The target was K structural protein: MDEPDYKPNVTLDISKFTQGTHYPNGYIPSGTAIGKLTSGGLFGPYDDTKSDGTQTLYGYTYGDVRAVRQNGTVATKVGTGAVVSGAVSVSKLPFSSGAGAVDANGKADTPTIRYEA

The starting design was a 78-residue minibinder: PSPEILALLRSLRGKSLDEVRRILAADPRVDEVMPNYGVDGLRAVVTVQFLDENGRPDDDDYAILDFVKRNGIYYLVN

In silico complex, binder last:
């Protein structure tokens, strides 16, 4: 509400997400932390332990992202908006640990975001 | 995407999401149109999956279309 509504579009590489963790219901929930892969310009779940580019937090998915196609197969590339500035309530994020969840290093990567409890 | 697909996508600029979905649903090169809506309902980002020459999804042949809602209607902005 109180921030400019700038949400760049990004393309997720769904193969980098884990079905049972990130989209057990067929969609990746809004507020999933994402990072930009160093090759190809696609995005995966933020994971501070990686070296593929996703160890640097880019932002958060701006809505639920459908990961399973109409025919029941897992999608490969799916576009979504990304939150890259403004306020983020940590308690409202879908993941609290592991890939796709923000941590202290991720907060340091995103100086344009105010983190609130 | 091919030059023909790029020309198709360019022709969609400014159209509503309903019209874009109708046009793409009629195109035999299109496999699926997958809209993802922002939490506030003001934006839709749509993935268009294309088919290869054998009628199979081509993982590398897709387009991302960005829509913004104006007066209750989503319009393509890129």
């Amino acid at each position: 509400m109180d921030e400019p509504d700038y949400k760049p579009n990004v393309t997720l590489d769904i193969s980098k997400f884990t079905q049972g963790t990130h989209y057990p219901n067929g969609y990746i929930p809004s507020g999933t932390a994402i990072g930009k892969l160093t090759s190809g310009g696609l995005f995966g779940p933020y994971d501070d332990t990686k070296s593929d580019g996703t160890q640097t937090l880019y932002g958060y998915t701006y809505g639920d992202v459908r990961a399973v196609r109409q025919n029941g197969t897992v999608a490969t590339k799916v576009g979504t908006g990304a939150v890259v500035s403004g306020a983020v309530s940590v308690s409202k994020l879908p993941f609290s640990s592991g890939a796709g969840a923000v941590d202290a290093n991720g907060k340091a990567d995103t100086p344009t975001i105010r983190y609130e409890a | 995407p091919s030059p023909e697909i790029l020309a198709l996508l360019r022709s969609l600029r400014g159209k509503s999401l309903d019209e874009v979905r109708r046009i793409l649903a009629a195109d035999p090169r299109v496999d699926e149109v997958m809209p993802n809506y922002g939490v506030d309902g003001l934006r839709a980002v749509v993935t268009v999956q294309f088919l290869d020459e054998n009628g199979r999804p081509d993982d590398d042949d897709y387009a991302i279309l960005d829509f913004v809602k104006r007066n209750g209607i989503y319009y393509l902005v890129n």

The site combined target strands (N9 to T11, K77 to G81) with a loop running from Y62 to Q70, and it included the basic side chains R66, R69 and K77. The binder faced it with three strands and their connecting loops. Both chains began with a tyrosine at position 62, distinguished here as target Y62 and binder Y62. All structures were predicted, and every outcome was calculated from their interfaces rather than measured. Each round mutated the template, meaning the best binder so far.

## Round 1: Q49Y

Binder Q49, on strand 2, only grazed target R69 and T76. With tyrosine there, the design ranked lower, and the starting sequence remained the template. The variant could not be placed reliably on the target, so no contacts were available to explain the drop.

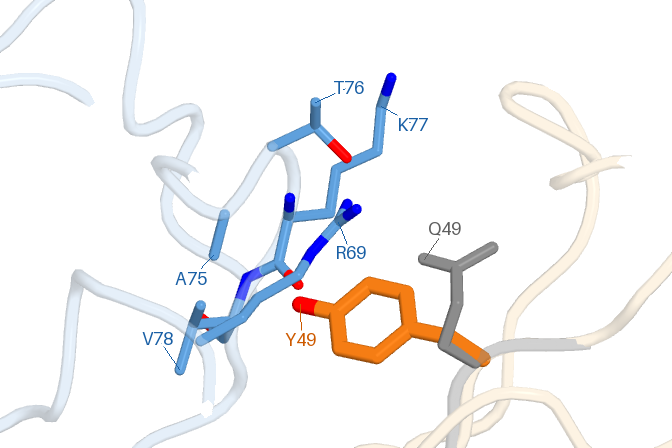
Q49Y laid onto the earlier pose, with the old side chain gray, the new one orange, and target R69, A75, T76, K77 and V78 blue. Each close-up shows one of several predicted models, with close polar atoms joined by dashes; the description keeps to bonds found in a majority of the models.

## Round 2: V39F

In a binder loop, V39 rested against target Y62. Predicted affinity rose with phenylalanine, and V39F was carried forward. F39 kept that contact and added a backbone-to-backbone hydrogen bond with the same tyrosine. The larger aromatic side chain probably seated the loop where the two main chains could pair.

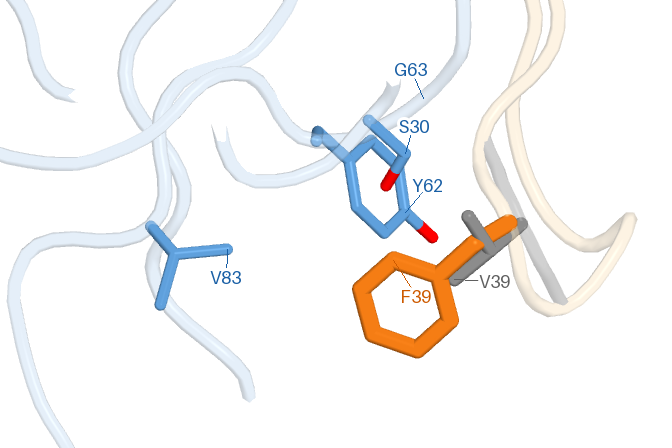
V39F beside target S30, Y62, G63 and V83.

## Round 3: L42M/I64M

The binder's loop residue L42 brushed target Y62, and I64 on strand 3 lay against target G79. The calculation disfavored the two methionines. M42 remained peripheral, while M64 reached target V10 as well as G79. Elsewhere, binder V45, T47 and D59 lost contacts with target N9, V78 and K77, respectively, suggesting that the longer side chain at 64 disturbed its neighbors' fit.

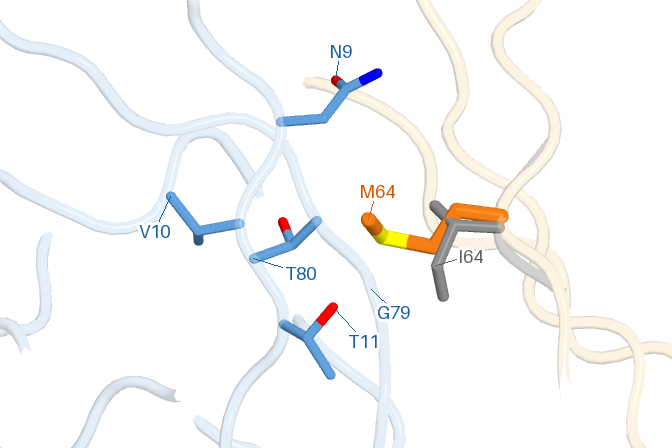
I64M among target N9, V10, T11, G79 and T80.

## Round 4: R21K/F39L/Y62V

Binder R21, on helix 2, had no lasting target contact. F39 held target Y62, and binder Y62 on strand 3 covered target T11 and K77. The triple mutant ranked far lower. K21 stayed out of the interface, L39 touched target Y62 and G63 without the backbone hydrogen bond, and V62 retained only K77. Losing either aromatic ring could have been costly, but their effects were not separated.

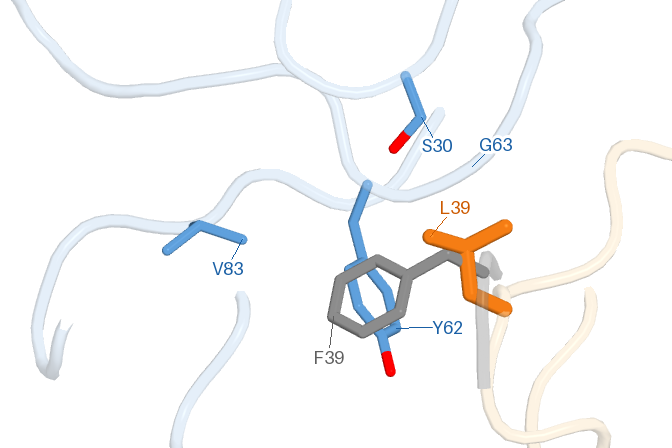
F39L near target S30, Y62, G63 and V83.

## Round 5: N36M/Q49Y

On binder strand 1, N36 touched target V65 and hydrogen-bonded to the backbone of R66 and G79, while binder Q49 skimmed target R69. Predicted affinity rose sharply, and both mutations joined V39F in the template.

M36 nestled among target Y62, G63, V65 and T80. Y49 lay against target R69 and hydrogen-bonded to the K77 backbone. R69 also gained salt bridges to binder D31 and E32 and a contact with M34, although some contacts along target K77 to G79 were lost. Since Q49Y alone had been disfavored, any benefit from the tyrosine apparently depended on M36, F39 or both.

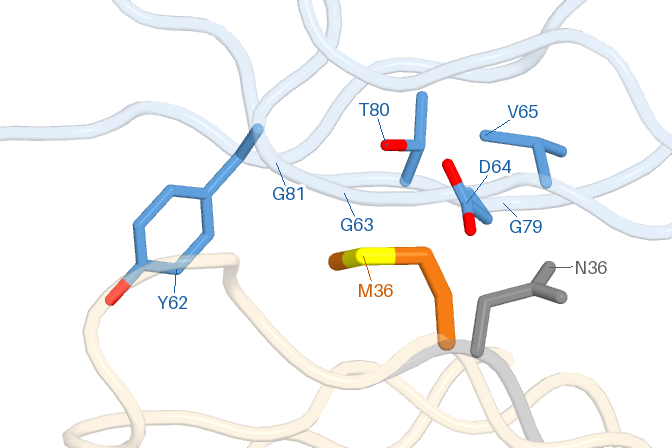
N36M with target Y62 to V65 and G79 to G81.

## Round 6: Y49I

Binder Y49 spanned target R69 and the K77 backbone. Replacing it with isoleucine lowered the ranking, so tyrosine stayed. I49 still touched R69 but had no hydroxyl to offer K77, and a salt bridge between binder D59 and R69 disappeared. In this template, the tyrosine's reach and polar tip seemed to supply something that hydrophobic contact alone did not.

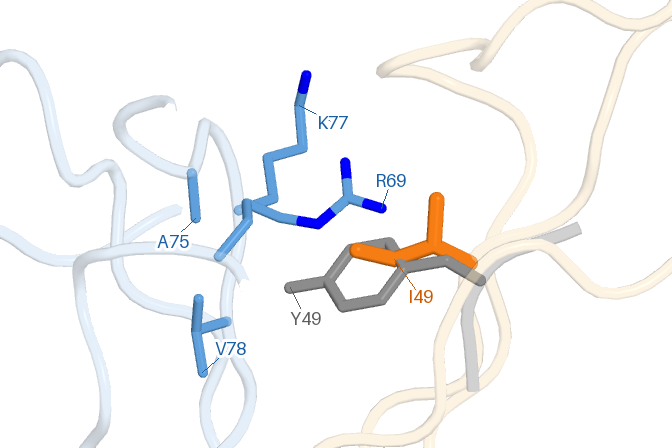
Y49I next to target R69, A75, K77 and V78.

## Round 7: D31T/E32R

Both acids on binder strand 1 formed salt bridges with target R69 and hydrogen bonds with Q70, and E32 also paired with target R66. The double mutation was strongly disfavored. No dependable binding arrangement emerged. Removing two negative charges and adding a positive one beside two target arginines plausibly turned attraction into repulsion.

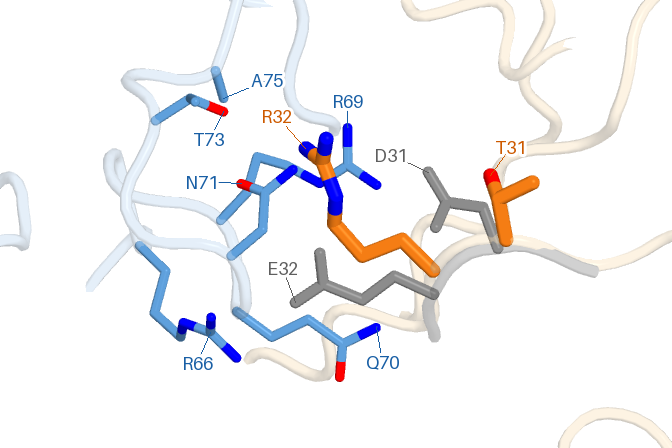
D31T/E32R overlaid on the earlier pose, near target R66, R69, Q70 and N71.

## Round 8: E32Q

Binder E32 linked target R66 and R69 and hydrogen-bonded to the Q70 backbone. With glutamine, similar in size but neutral, predicted affinity fell steeply. Q32 merely leaned on R69, and the neighboring salt bridge from binder D31 went too. This single mutation pointed to the negative charge as the important property at 32.

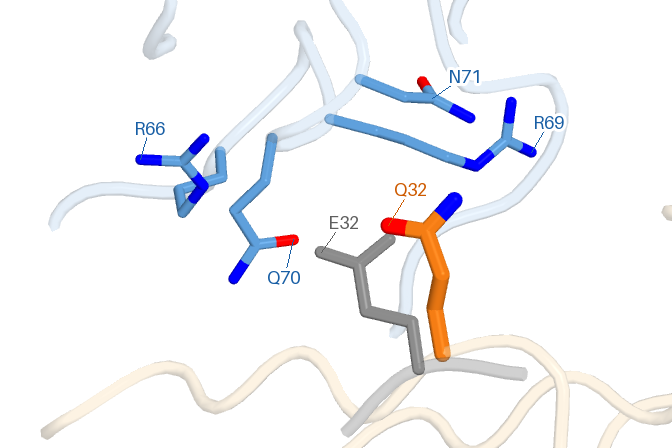
E32Q facing target R66, R69, Q70 and N71.

## Round 9: D60E/Y62D/D66T

The binder's loop residue D60 paired with target K77. On strand 3, binder Y62 contacted target T11 and K77, and D66 hydrogen-bonded to target N9. The variant ranked far below the template. Its position on the target was uncertain, leaving the cause unresolved, though trading a broad ring for a short acid at 62 was the most drastic chemical change.

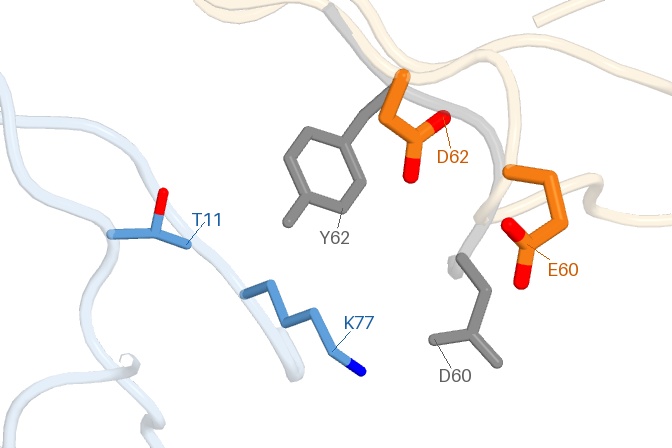
D60E/Y62D superimposed on the earlier pose, with target T11 and K77.

## Round 10: Y49D

Aspartate replaced binder Y49, which had flanked target R69 and bonded to the K77 backbone. The calculation strongly disfavored it. D49 formed a salt bridge with R69, but that arginine lost its contacts with binder D31, E32 and M34, and the bond from 49 to K77 vanished. The new acid seemed to compete for an arginine that was already well paired.

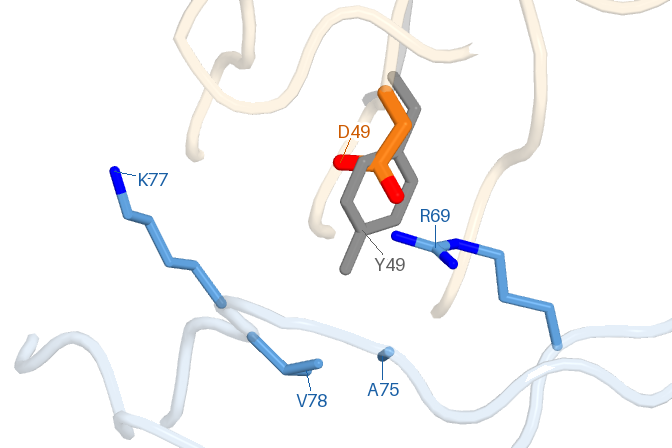
Y49D alongside target R69, A75, K77 and V78.

## Round 11: Y49F/D60I

Both binder residues engaged target K77, Y49 by a hydrogen bond to its backbone and D60 by a salt bridge. Y49 also touched target R69. A large fall in predicted affinity followed. F49 preserved the R69 contact but lacked the hydroxyl, and I60 hardly reached K77. Losing both polar links to the lysine was the likely cause, with each one's share unknown.

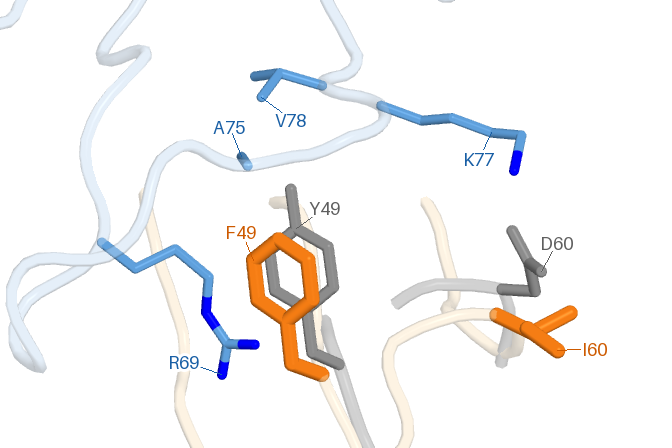
Y49F/D60I with target R69, A75, K77 and V78.

## Round 12: E32D/Y37S

Binder E32 held target R66, R69 and Q70, whereas Y37, further along strand 1, had only glancing contact with target Y62 to D64. The ranking was essentially unchanged, and the template was kept. The binder adopted a different pose, in which D32 paired with R66 but not R69, and S37 hydrogen-bonded to target D64. Retaining the charge may have made the shorter acid tolerable, or the serine may have compensated.

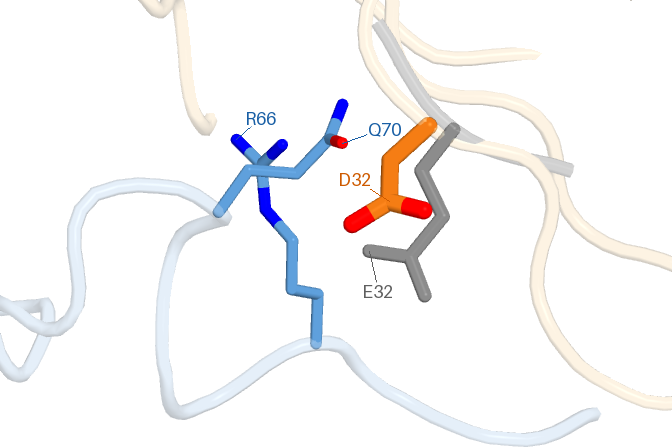
E32D near target R66 and Q70, with the old binder laid onto the new pose.

## Round 13: M34Q/L51K

On binder strand 1, M34 sat against target R66, R69 and V78, while L51 on strand 2 made no consistent contact. This pair ranked lower. Q34 kept only R66, and K51 found no partner. Methionine probably suited the valine and the arginines' hydrocarbon stems better than an amide did, although an effect of L51K could not be excluded.

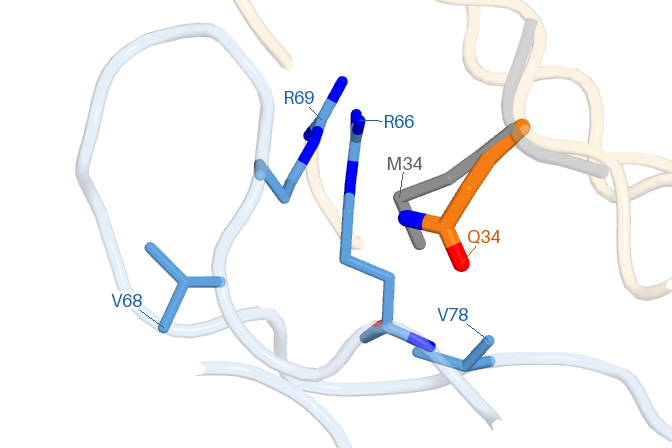
M34Q among target R66, V68, R69 and V78.

## Round 14: P35V/M36Q/Y62M

Binder P35 on strand 1 had no stable target contact, M36 touched target Y62, G63, V65 and T80, and binder Y62 lay over target T11 and K77. The calculation favored the combination, which became the template.

Q36 hydrogen-bonded to target T80 and the backbone of G63 and G81. M62 preserved the T11 and K77 contacts, and V35 stayed uninvolved. Binder R43 exchanged a hydrogen bond to target K7 for one to target Y62. Glutamine plausibly filled the space as methionine had while satisfying polar groups, and removing proline may have regularized the strand. None of the three was tested alone.

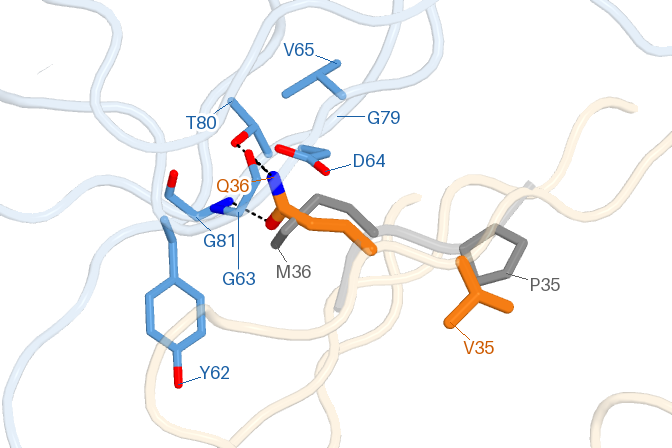
P35V/M36Q beside target Y62 to V65 and G79 to G81.

## Round 15: E32L/R70Y

Binder E32 was paired with target R66 and R69, and binder R70 on strand 3 just reached target D2. Predicted affinity fell substantially. The complex could not be modelled with confidence. Leucine cannot form salt bridges, so the result fitted the need for charge suggested by E32Q, while the role of R70Y remained unknown.

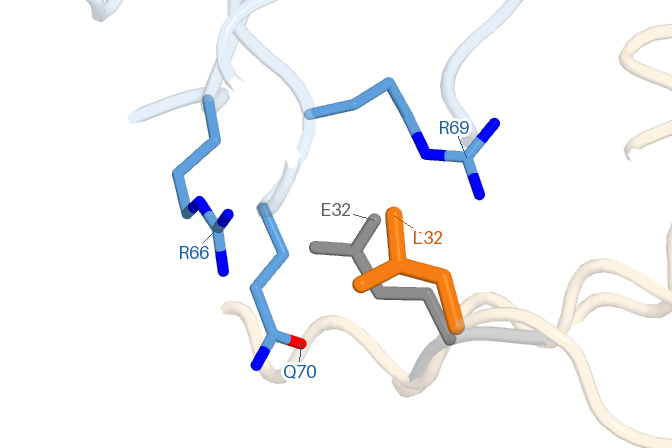
E32L placed on the earlier pose, with target R66, R69 and Q70.

## Round 16: F39L/D60A

In the binder's loops, F39 rested on target Y62 and shared a backbone hydrogen bond with it, and D60 paired with target K77. The double mutant ranked much lower. L39 touched target S30, Y62 and G63 but again lacked the backbone bond, and A60 lost the salt bridge. New hydrogen bonds from binder Q36 and D40 apparently did not make up for these losses, either of which could have mattered.

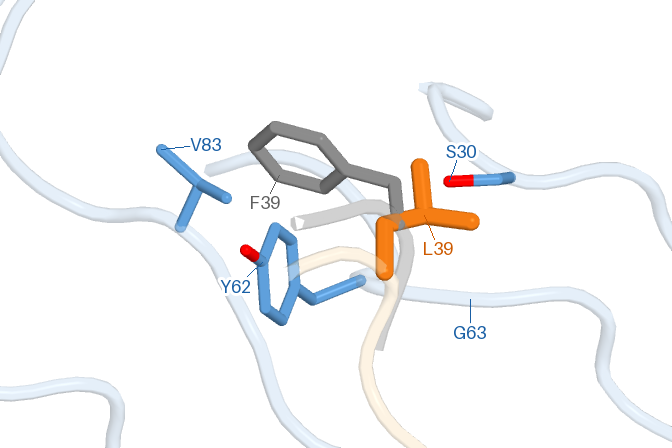
F39L against target S30, Y62, G63 and V83.

## Round 17: E32S/G38V/I64Q

Binder E32 engaged target R66, R69 and Q70, the loop residue G38 lay at the edge of target Y62, and I64 contacted target N9 and G79. These mutations were heavily disfavored. In an altered pose, S32 offered R66 a hydrogen bond in place of a salt bridge, V38 had no regular partner, and Q64 bonded to the backbone of target Y62 and G81. The missing charge was a likely contributor, though the rearrangement obscured individual effects.

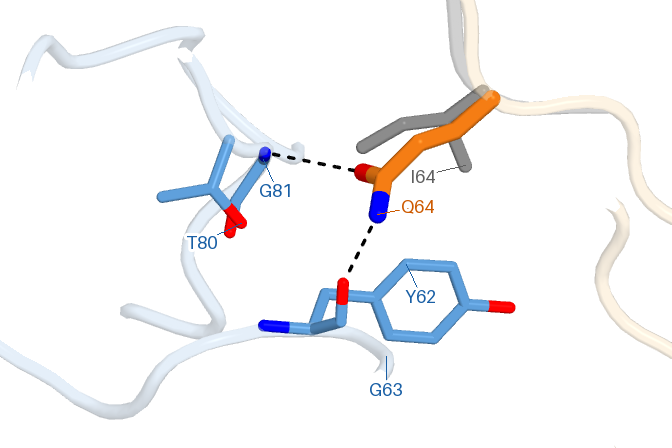
I64Q near target Y62, G63, T80 and G81, with the old binder overlaid on the new pose.

## Round 18: E32L/M34R/D66E

Binder E32 and M34 both met target R66 and R69, M34 also touched V78, and binder D66 hydrogen-bonded to target N9. The design ranked far lower, leaving the template unchanged. The prediction gave no trustworthy placement. As in round 7, removing an acid and introducing an arginine probably made strand 1 a poor match for the basic target loop.

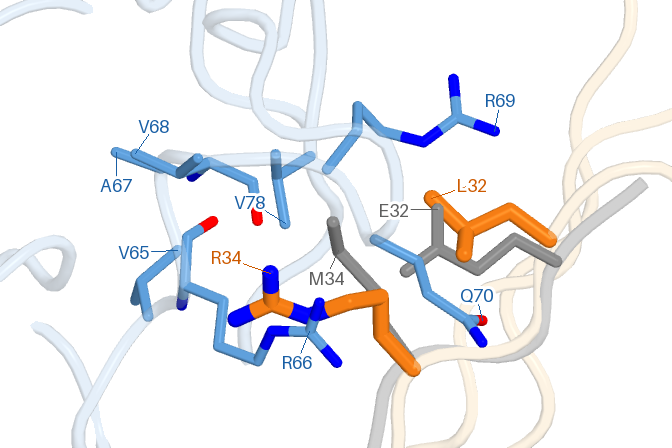
E32L/M34R laid onto the earlier pose, with target V65 to Q70 and V78.

## The final design

The best design overall was the template from round 14: PSPEILALLRSLRGKSLDEVRRILAADPRVDEVMVQYGFDGLRAVVTVYFLDENGRPDDDDMAILDFVKRNGIYYLVN

It carried P35V/N36Q/V39F/Q49Y/Y62M relative to the start, ranked far higher than that design, and had a confidently predicted interface.

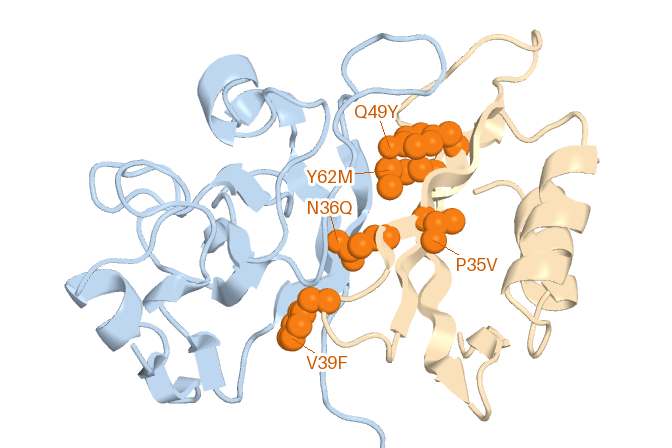
The whole final complex, with the target pale blue, the binder pale orange and side chains that differ from the start as orange spheres.

## What the predictions favored

The clearest preference was for an acid at binder position 32, facing target R66 and R69. Every variant without that charge ranked far lower, while aspartate held level alongside Y37S in a different pose. Binder D31 and D59 added salt bridges to R69, and M34 supplied a nonpolar surface against both arginines and target V78. In the later templates, tyrosine at 49 outranked isoleucine and aspartate, probably because it reached both R69 and the K77 backbone, although it had been disfavored in the starting design.

Around target Y62, G63 and T80, the predictions favored phenylalanine at binder position 39 and designs with a longer side chain than asparagine at 36, the best having a hydrogen-bonding glutamine. Along the target strands, that design kept acidic D60 opposite K77, hydrophobic M62 over T11 and K77, and I64 against N9 and G79. The evidence for 36, 60, 62 and 64 came only from combined mutations and was less certain.

By these calculations, the changes to avoid were neutralizing position 32, putting arginine at 32 or 34, and adding a competing acid at 49. Combinations that removed the ring at 39, stripped the charge from 60 or put a short side chain at 62 were also strongly disfavored.